Editing a minibinder against the phosphohistidine phosphatase SixA

The target is the phosphohistidine phosphatase SixA from Cyclobacteriaceae.

Target sequence: MAPQKLLFILRHGDAEPGIGHLGDLRRPLSEKGKIKINQLSNILKSRGVAFDLILVSPSARTSETVEIITKHINYKKISVEDEIYEAETIDLMHLINKTDKNVENLLLVGHNPALSSLVSFITGVDSINMLPGMLSIIEIQVEDWDQVGGETGVLRESL

Starting binder, the first parent sequence: PTLRQLRRIAKVLDFLLQEKKAEYAALKRELRRTPPGDTERVEALQAAARFPKRAKLFFFYLLLAVDRERQRIDAAGGSDDDDEAAEE

Predicted structure:
Amino acid sequence: MAPQKLLFILRHGDAEPGIGHLGDLRRPLSEKGKIKINQLSNILKSRGVAFDLILVSPSARTSETVEIITKHINYKKISVEDEIYEAETIDLMHLINKTDKNVENLLLVGHNPALSSLVSFITGVDSINMLPGMLSIIEIQVEDWDQVGGETGVLRESL
Amino acid sequence: PTLRQLRRIAKVLDFLLQEKKAEYAALKRELRRTPPGDTERVEALQAAARFPKRAKLFFFYLLLAVDRERQRIDAAGGSDDDDEAAEE
Repeated sequence: MAPQKLLFILRHGDAEPGIGHLGDLRRPLSEKGKIKINQLSNILKSRGVAFDLILVSPSARTSETVEIITKHINYKKISVEDEIYEAETIDLMHLINKTDKNVENLLLVGHNPALSSLVSFITGVDSINMLPGMLSIIEIQVEDWDQVGGETGVLRESL
Repeated sequence: PTLRQLRRIAKVLDFLLQEKKAEYAALKRELRRTPPGDTERVEALQAAARFPKRAKLFFFYLLLAVDRERQRIDAAGGSDDDDEAAEE
């Protein structure tokens, strides 16, 4: 039996508002955001979750989210993907579709509204609204990442 | 370029990026409100959206390049870190 592919979609934690000289790109996580991501990290650690590949937007808030997640969770590779920052759903699908076939647990860390649309598209669930720090765990129903498309995954859990 | 110069460039690029993001978003909203049978208006809105979409991506990639150069200079401990001291 082939190993199960899991897609983890994570919206960055709550972030400070855009402030003067920092610009949107450098908005950091708020303390509330850090606390929620740390709680999420503890849950994933307790389940023995590890990631083969983490795709992350270049912004401060997404980078900090991954830093907190990976403090206690094993991973093989982190790839900063510039196009996630301004992505539409199709751009995110492209990143997923080109993922190496040997990746089993894929984490994607990005921004709304593209993340909510992505989860809805892959799972067929129309009411997804990804809040800051929310994780959607999708069980992929096709053999390879290049086959992932509309309604090819089942939403197993939202944390 | 000095860290001060790079910070100033980043500020301008961020402003231009946000301006083009807003312009693009407004055109996308108009597209969603437009009946698909109104093909002339759909085509006009799609055409109008091409430039702001390309412009926002252009400014974004420039901003990233500037931000990475700032980080590289910071990591190397370059003298450009002392722009504020040099002004005095």

All structures and effects on binding described here come from computational prediction, not from laboratory measurement.

Design 1. True or false: Q18N would boost the binder's affinity for the target.

Result: False; predicted affinity drops sharply. Gln18, in the binder's first helix, only grazes the target's Asp24, yet with the shorter asparagine the binder cannot be placed reliably. So faint a contact does not explain so large a loss.

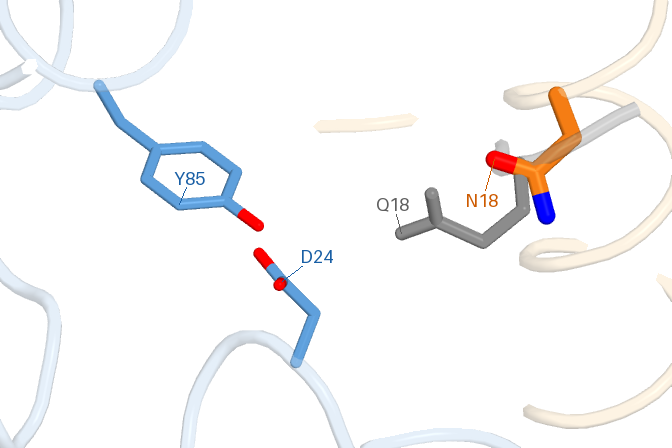
Q18N near target Asp24 and Tyr85, with the old side chain in gray, the new one in orange and target residues in blue. In every panel, a dashed line is a polar contact in that particular model; the text counts only contacts that most of the models share.

Design 2. Is F60P/L63A harmful or helpful?

Result: Very harmful, the prediction suggests. In the binder's second helix, Phe60 rests against target Tyr85 and Glu86, while Leu63 brushes target Leu25. The variant has no dependable bound position. Proline removes an aromatic surface and tends to break helices, making it a likely cause, though the two edits are not separated.

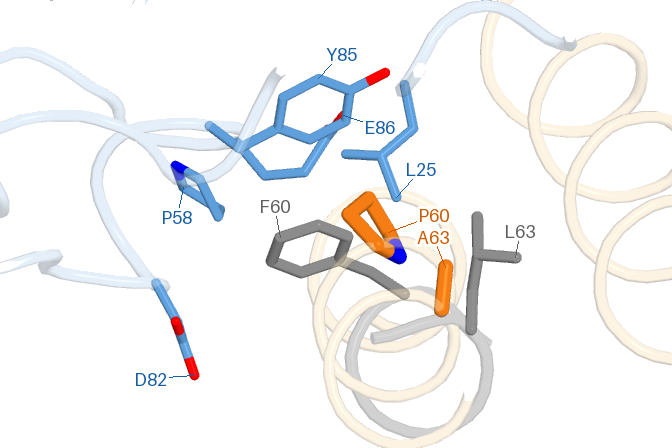
F60P/L63A overlaid on the parent's pose, near target Leu25, Tyr85 and Glu86.

Design 3. If K21N/K56G were made, would binding to the target suffer?

Result: Yes, binding is expected to suffer. Binder Lys21 and Lys56 reach from the first and second helices to form salt bridges with target Glu86. Neither replacement is charged, and the docking becomes uncertain. Lost attraction is a plausible reason, and glycine may also loosen the helix.

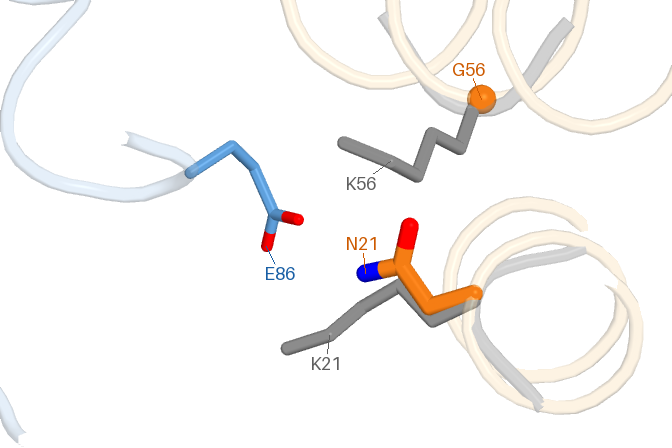
K21N/K56G overlaid on the parent's pose, beside target Glu86.

Design 4. How would you characterise the impact of D14T/K28A on the bound state?

Result: The modelled bound state is strongly destabilised. On the binder's first helix, Asp14 lightly touches target Gly23 and Asp24, and Lys28 just reaches target Glu88. No convincing complex forms after the edits. Removing a positive charge near Glu88 may matter, but these slight contacts leave the cause unclear.

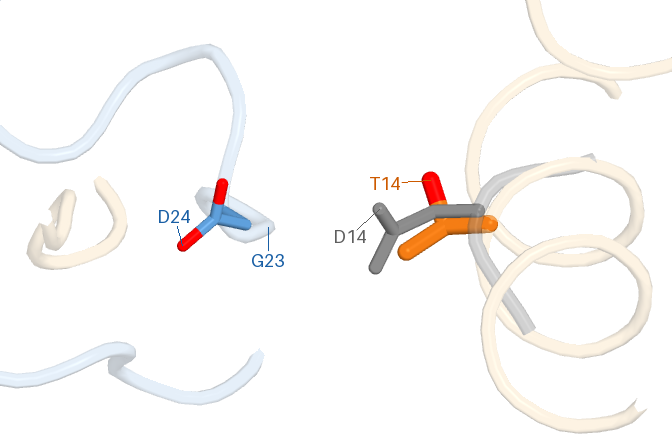
D14T overlaid on the parent's pose, beside target Gly23 and Asp24.

Design 5. True or false: L17I would raise the binder's affinity.

Result: False; computed affinity falls steeply. Leu17, in the binder's first helix, has no lasting contact with the target, yet the variant finds no reliable docking position. Isoleucine branches close to the backbone and suits helices less well, but the contacts themselves offer no explanation.

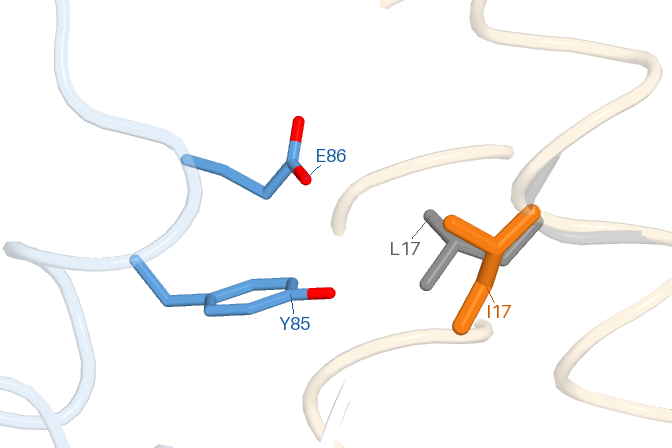
L17I overlaid on the parent's pose, near target Tyr85 and Glu86.

Design 6. Is L27A/F60H harmful or helpful?

Result: Apparently very harmful to predicted binding. Binder Leu27, in the first helix, makes no regular target contact, whereas Phe60 lies against target Tyr85 and Glu86. The variant's placement is too uncertain to read new contacts. The smaller, more polar histidine may fit poorly, although L27A could contribute.

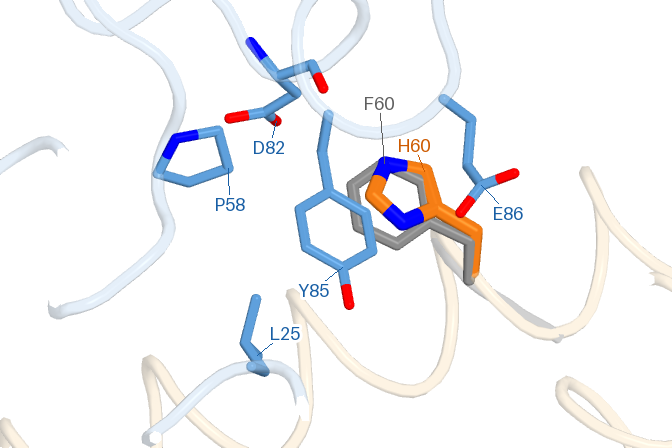
F60H overlaid on the parent's pose, near target Pro58, Tyr85 and Glu86.

Design 7. If Y61R were made, would binding suffer?

Result: No, predicted binding actually improves. Tyr61, in the binder's second helix, leans on target Asp82. Arginine keeps that contact and adds salt bridges to target Asp82 and Glu83, so its positive charge appears to suit this acidic patch. The binder also shifts, bringing its Tyr24 against target Glu88 and its Lys53 into salt bridges with target Glu88 and Asp91. This design becomes the parent sequence.

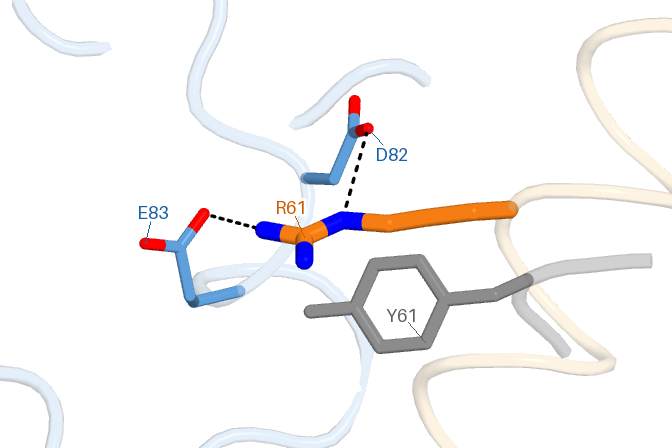
Y61R with target Asp82 and Glu83.

Design 8. How would you characterise the impact of A10L/R70M on the bound state?

Result: The bound state is predicted to be stabilised. In the binder's first helix, Ala10 hardly reaches target His21, while leucine nestles against both His21 and Leu22. In the second helix, Arg70 sits near the target's similarly charged Arg26, which the neutral methionine merely skims. Added packing, relief of repulsion or both may be responsible. Both edits join Y61R in the parent sequence.

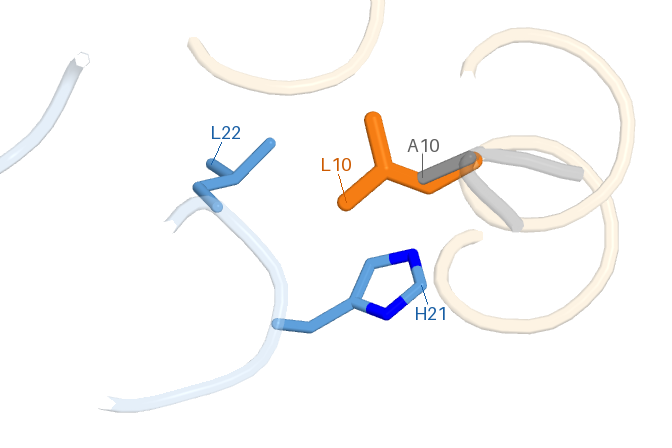
A10L with target His21 and Leu22.

Design 9. True or false: L63F/D67A would boost affinity for the target.

Result: False; predicted affinity goes down. At binder position 63, phenylalanine extends leucine's contact with target Leu22 to His21 and Leu25. However, binder Asp67, also in the second helix, gives up its contact with Leu22 and its salt bridge to target Arg26, leaving alanine with a backbone hydrogen bond to Arg26. Binder Leu10 also loses His21. The broader packing seems not to repay these losses.

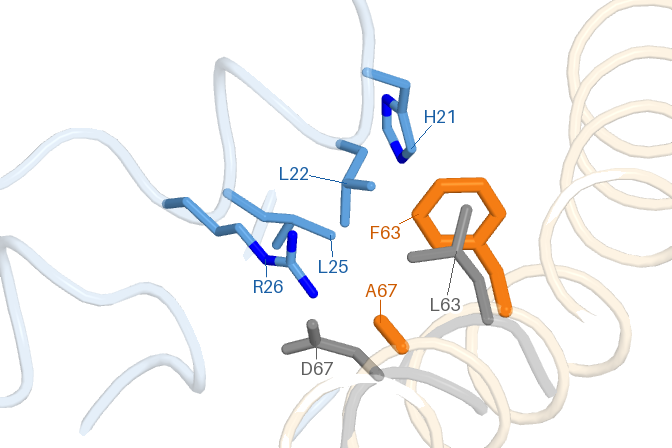
L63F/D67A with target His21, Leu22, Leu25 and Arg26.

Design 10. Is L64R/D67G harmful or helpful?

Result: Harmful, according to the prediction. Leu64, in the binder's second helix, sits against target Leu25, Pro58 and Asp82. Arginine keeps the latter two and adds a salt bridge to Asp82, but loses Leu25. Glycine drops Asp67's contacts with target Leu22 and Arg26, and binder Leu10 leaves target His21. Either edit could account for the decline.

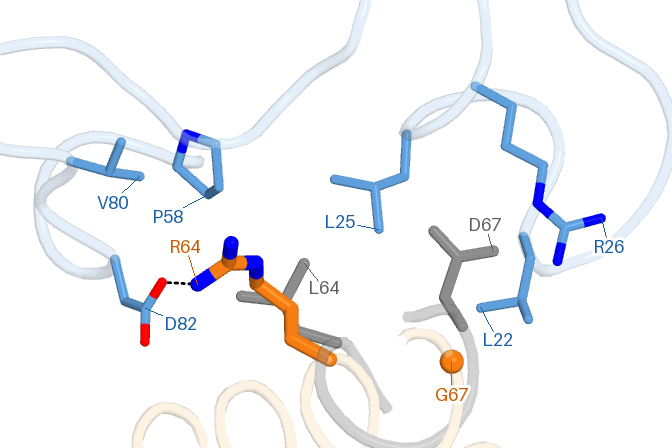
L64R/D67G with target Leu22, Leu25, Arg26, Pro58 and Asp82.

Design 11. If R61H were made, would binding to the target suffer?

Result: Yes, modelled binding suffers. Histidine still touches target Asp82, but a hydrogen bond replaces arginine's salt bridge. Target His21 now meets binder Leu17 instead of Leu10. Being shorter and mostly uncharged, histidine is probably a poorer partner for the aspartate.

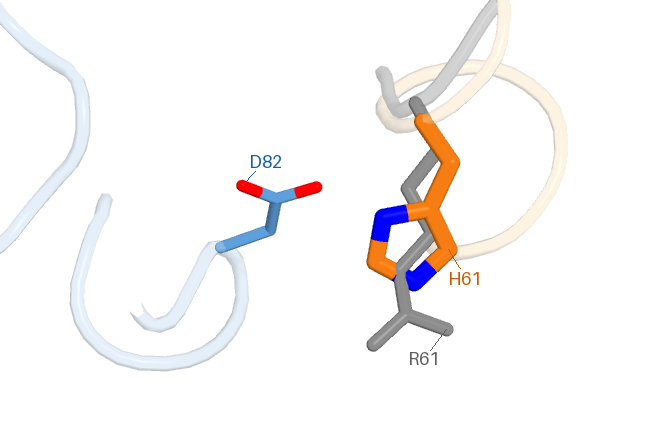
R61H with target Asp82.

Design 12. How would you characterise the impact of R61Y on the bound state?

Result: The computed bound state is greatly destabilised. Restoring tyrosine keeps the packing against target Asp82 but removes the salt bridge. Binder Leu57 parts from target Glu83, and target His21 exchanges binder Leu10 for contacts with Asp14, Leu17 and Lys21. Together with the histidine variant, this points to a need for positive charge at position 61.

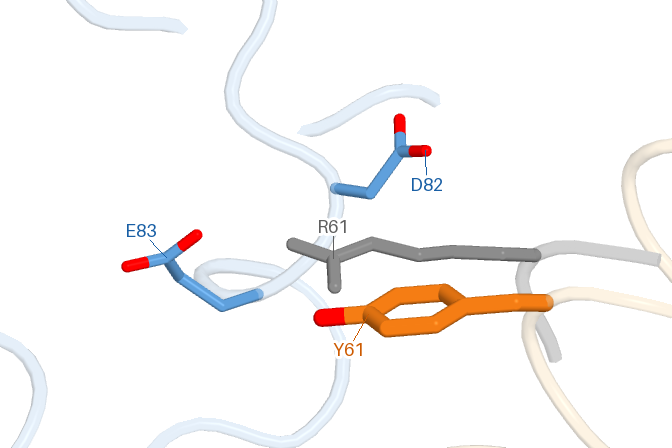
R61Y with target Asp82 and Glu83.

Design 13. True or false: K11L/L64K would increase the binder's affinity.

Result: False; affinity is predicted to fall a long way. At binder position 11, in the first helix, lysine has no stable target contact and leucine only grazes target His21. Binder Lys64 keeps target Pro58 and forms a salt bridge with Asp82, but loses leucine's packing against Leu25 and Asp82. As with arginine, charge seems a poor trade for nonpolar contact here, though neither edit at 64 is tested alone.

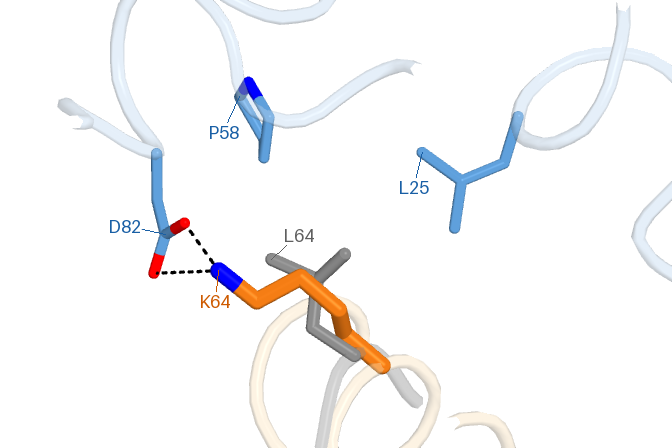
L64K with target Leu25, Pro58 and Asp82.

Design 14. Is L10S/L64Y harmful or helpful?

Result: Severely harmful, as modelled. Both binder leucines make contact in the parent sequence, Leu10 with target His21 and Leu22, and Leu64 with target Leu25, Pro58 and Asp82. The variant yields no trustworthy bound arrangement. Tyrosine may be too bulky for its site, while serine offers little nonpolar surface.

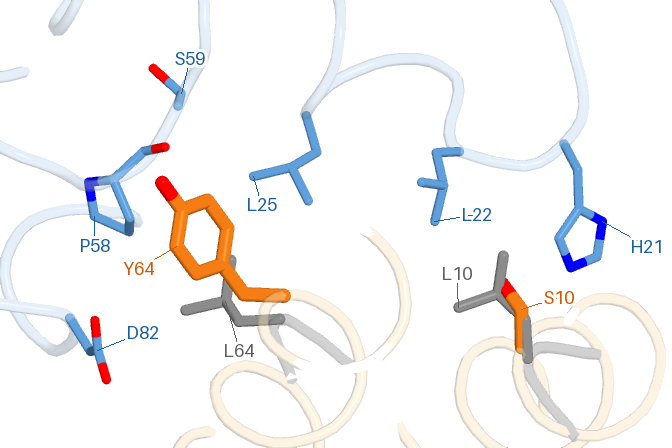
L10S/L64Y overlaid on the parent's pose, near target His21, Leu22, Leu25, Pro58 and Asp82.

Design 15. If L10S/D14K were made, would binding suffer?

Result: Yes, binding is predicted to weaken. Serine reduces binder Leu10's packing against target His21 and Leu22 to a light touch on Leu22. Binder Asp14 has no persistent contact in this parent, whereas lysine hydrogen bonds to the backbone of His21 and lies along Leu22. These additions may fail to replace the leucine, or the lysine may carry a cost of its own.

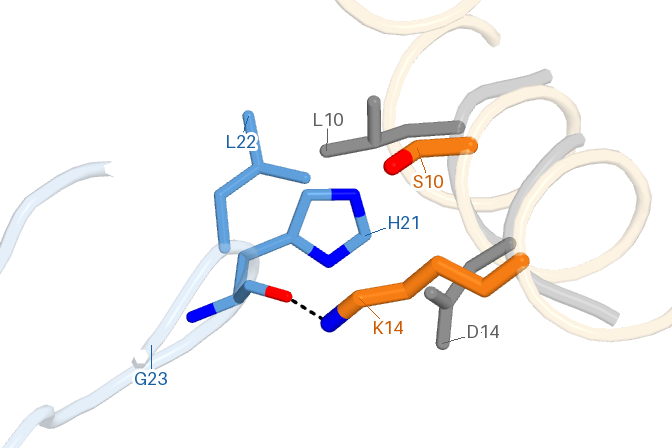
L10S/D14K with target His21, Leu22 and Gly23.

Design 16. How would you characterise the impact of K53R/F60H on the bound state?

Result: The predicted bound state is heavily destabilised. In the binder's second helix, Arg53 keeps lysine's salt bridge to target Asp91 but loses the one to Glu88. Binder Phe60 covers target Leu25, Pro58, Asp82 and Tyr85; histidine retains only Leu25 and Tyr85, adding a hydrogen bond to target His21. His21 also swaps binder Leu10 for Leu17 and Leu63. Both designs with His60 fare badly, suggesting a preference for phenylalanine, though each carries another edit.

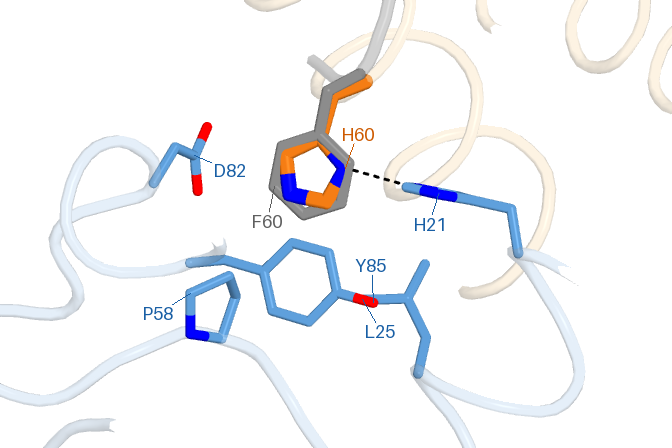
F60H with target His21, Leu25, Pro58, Asp82 and Tyr85.

Design 17. True or false: K11A/E87R would boost the binder's affinity.

Result: False; predicted affinity stays about level. Binder positions 11, in the first helix, and 87, in the third, have no sustained target contact before or after, which probably explains their tolerance. The parent sequence is unchanged.

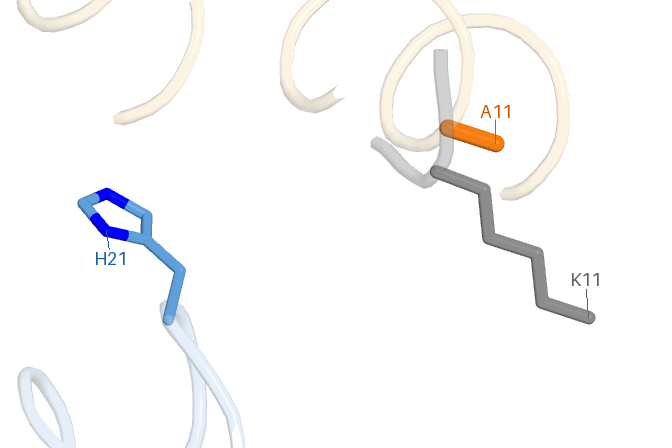
K11A near target His21.

Design 18. Is L10A/L17K harmful or helpful?

Result: Helpful, the prediction suggests. Returning binder position 10 to alanine gives up packing against target His21 and leaves only a trace of contact with Leu22. Meanwhile, lysine replaces the binder's unengaged Leu17 and forms a salt bridge with target Glu86. That pairing plausibly outweighs the lost packing, although the edits are not tested separately. This design becomes the parent sequence.

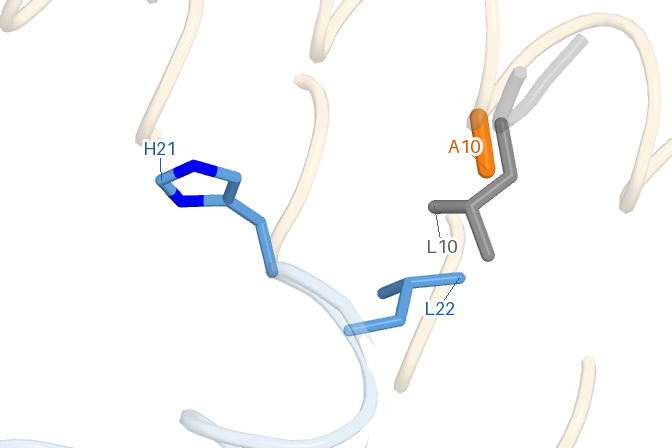
L10A with target His21 and Leu22.

Design 18 is the best overall. It differs from the start by L17K/Y61R/R70M, is predicted to bind far better, and has a confidently modelled interface.

Final sequence: PTLRQLRRIAKVLDFLKQEKKAEYAALKRELRRTPPGDTERVEALQAAARFPKRAKLFFFRLLLAVDREMQRIDAAGGSDDDDEAAEE

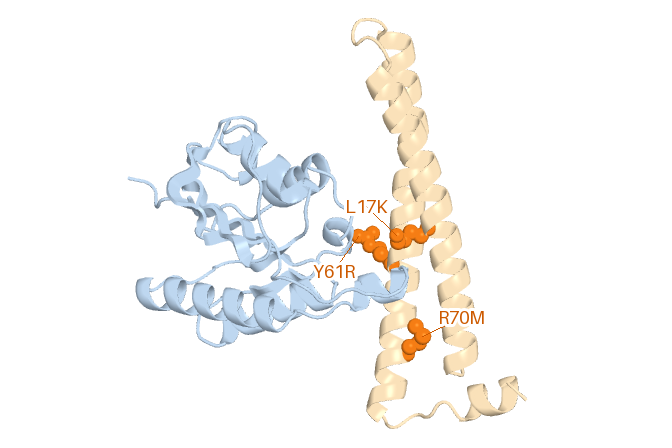
The whole final complex, with the target in pale blue, the binder in pale orange and side chains that differ from the start as orange spheres.

Against this target, the predictions favor positive side chains facing the acidic stretch from Asp82 to Asp91. The clearest case is binder Arg61, paired with target Asp82 and Glu83. Binder Lys17 and Lys21 meet target Glu86, Lys28 meets Glu88, and Lys53 bridges Glu88 and Asp91. Binder Tyr24 adds a hydrogen bond to Glu88.

They also favor a nonpolar centre, with binder Phe60 and Leu64 over target Leu25, Pro58 and Asp82, flanked by binder Leu57 on target Glu83 and Leu63 on target Leu22. Near target Arg26, the preferred designs have an acidic Asp67 and a neutral Met70. Leucine at binder position 10 is dispensable, at least alongside Lys17.

The changes to avoid, inferred largely from paired edits, are proline or histidine at binder position 60, charged or bulky residues at 64, serine at 10, and removal of the charges at 21, 28, 56, 61 or 67. Even the conservative L17I and Q18N are predicted to be very costly, so a position with little target contact is not necessarily free to change.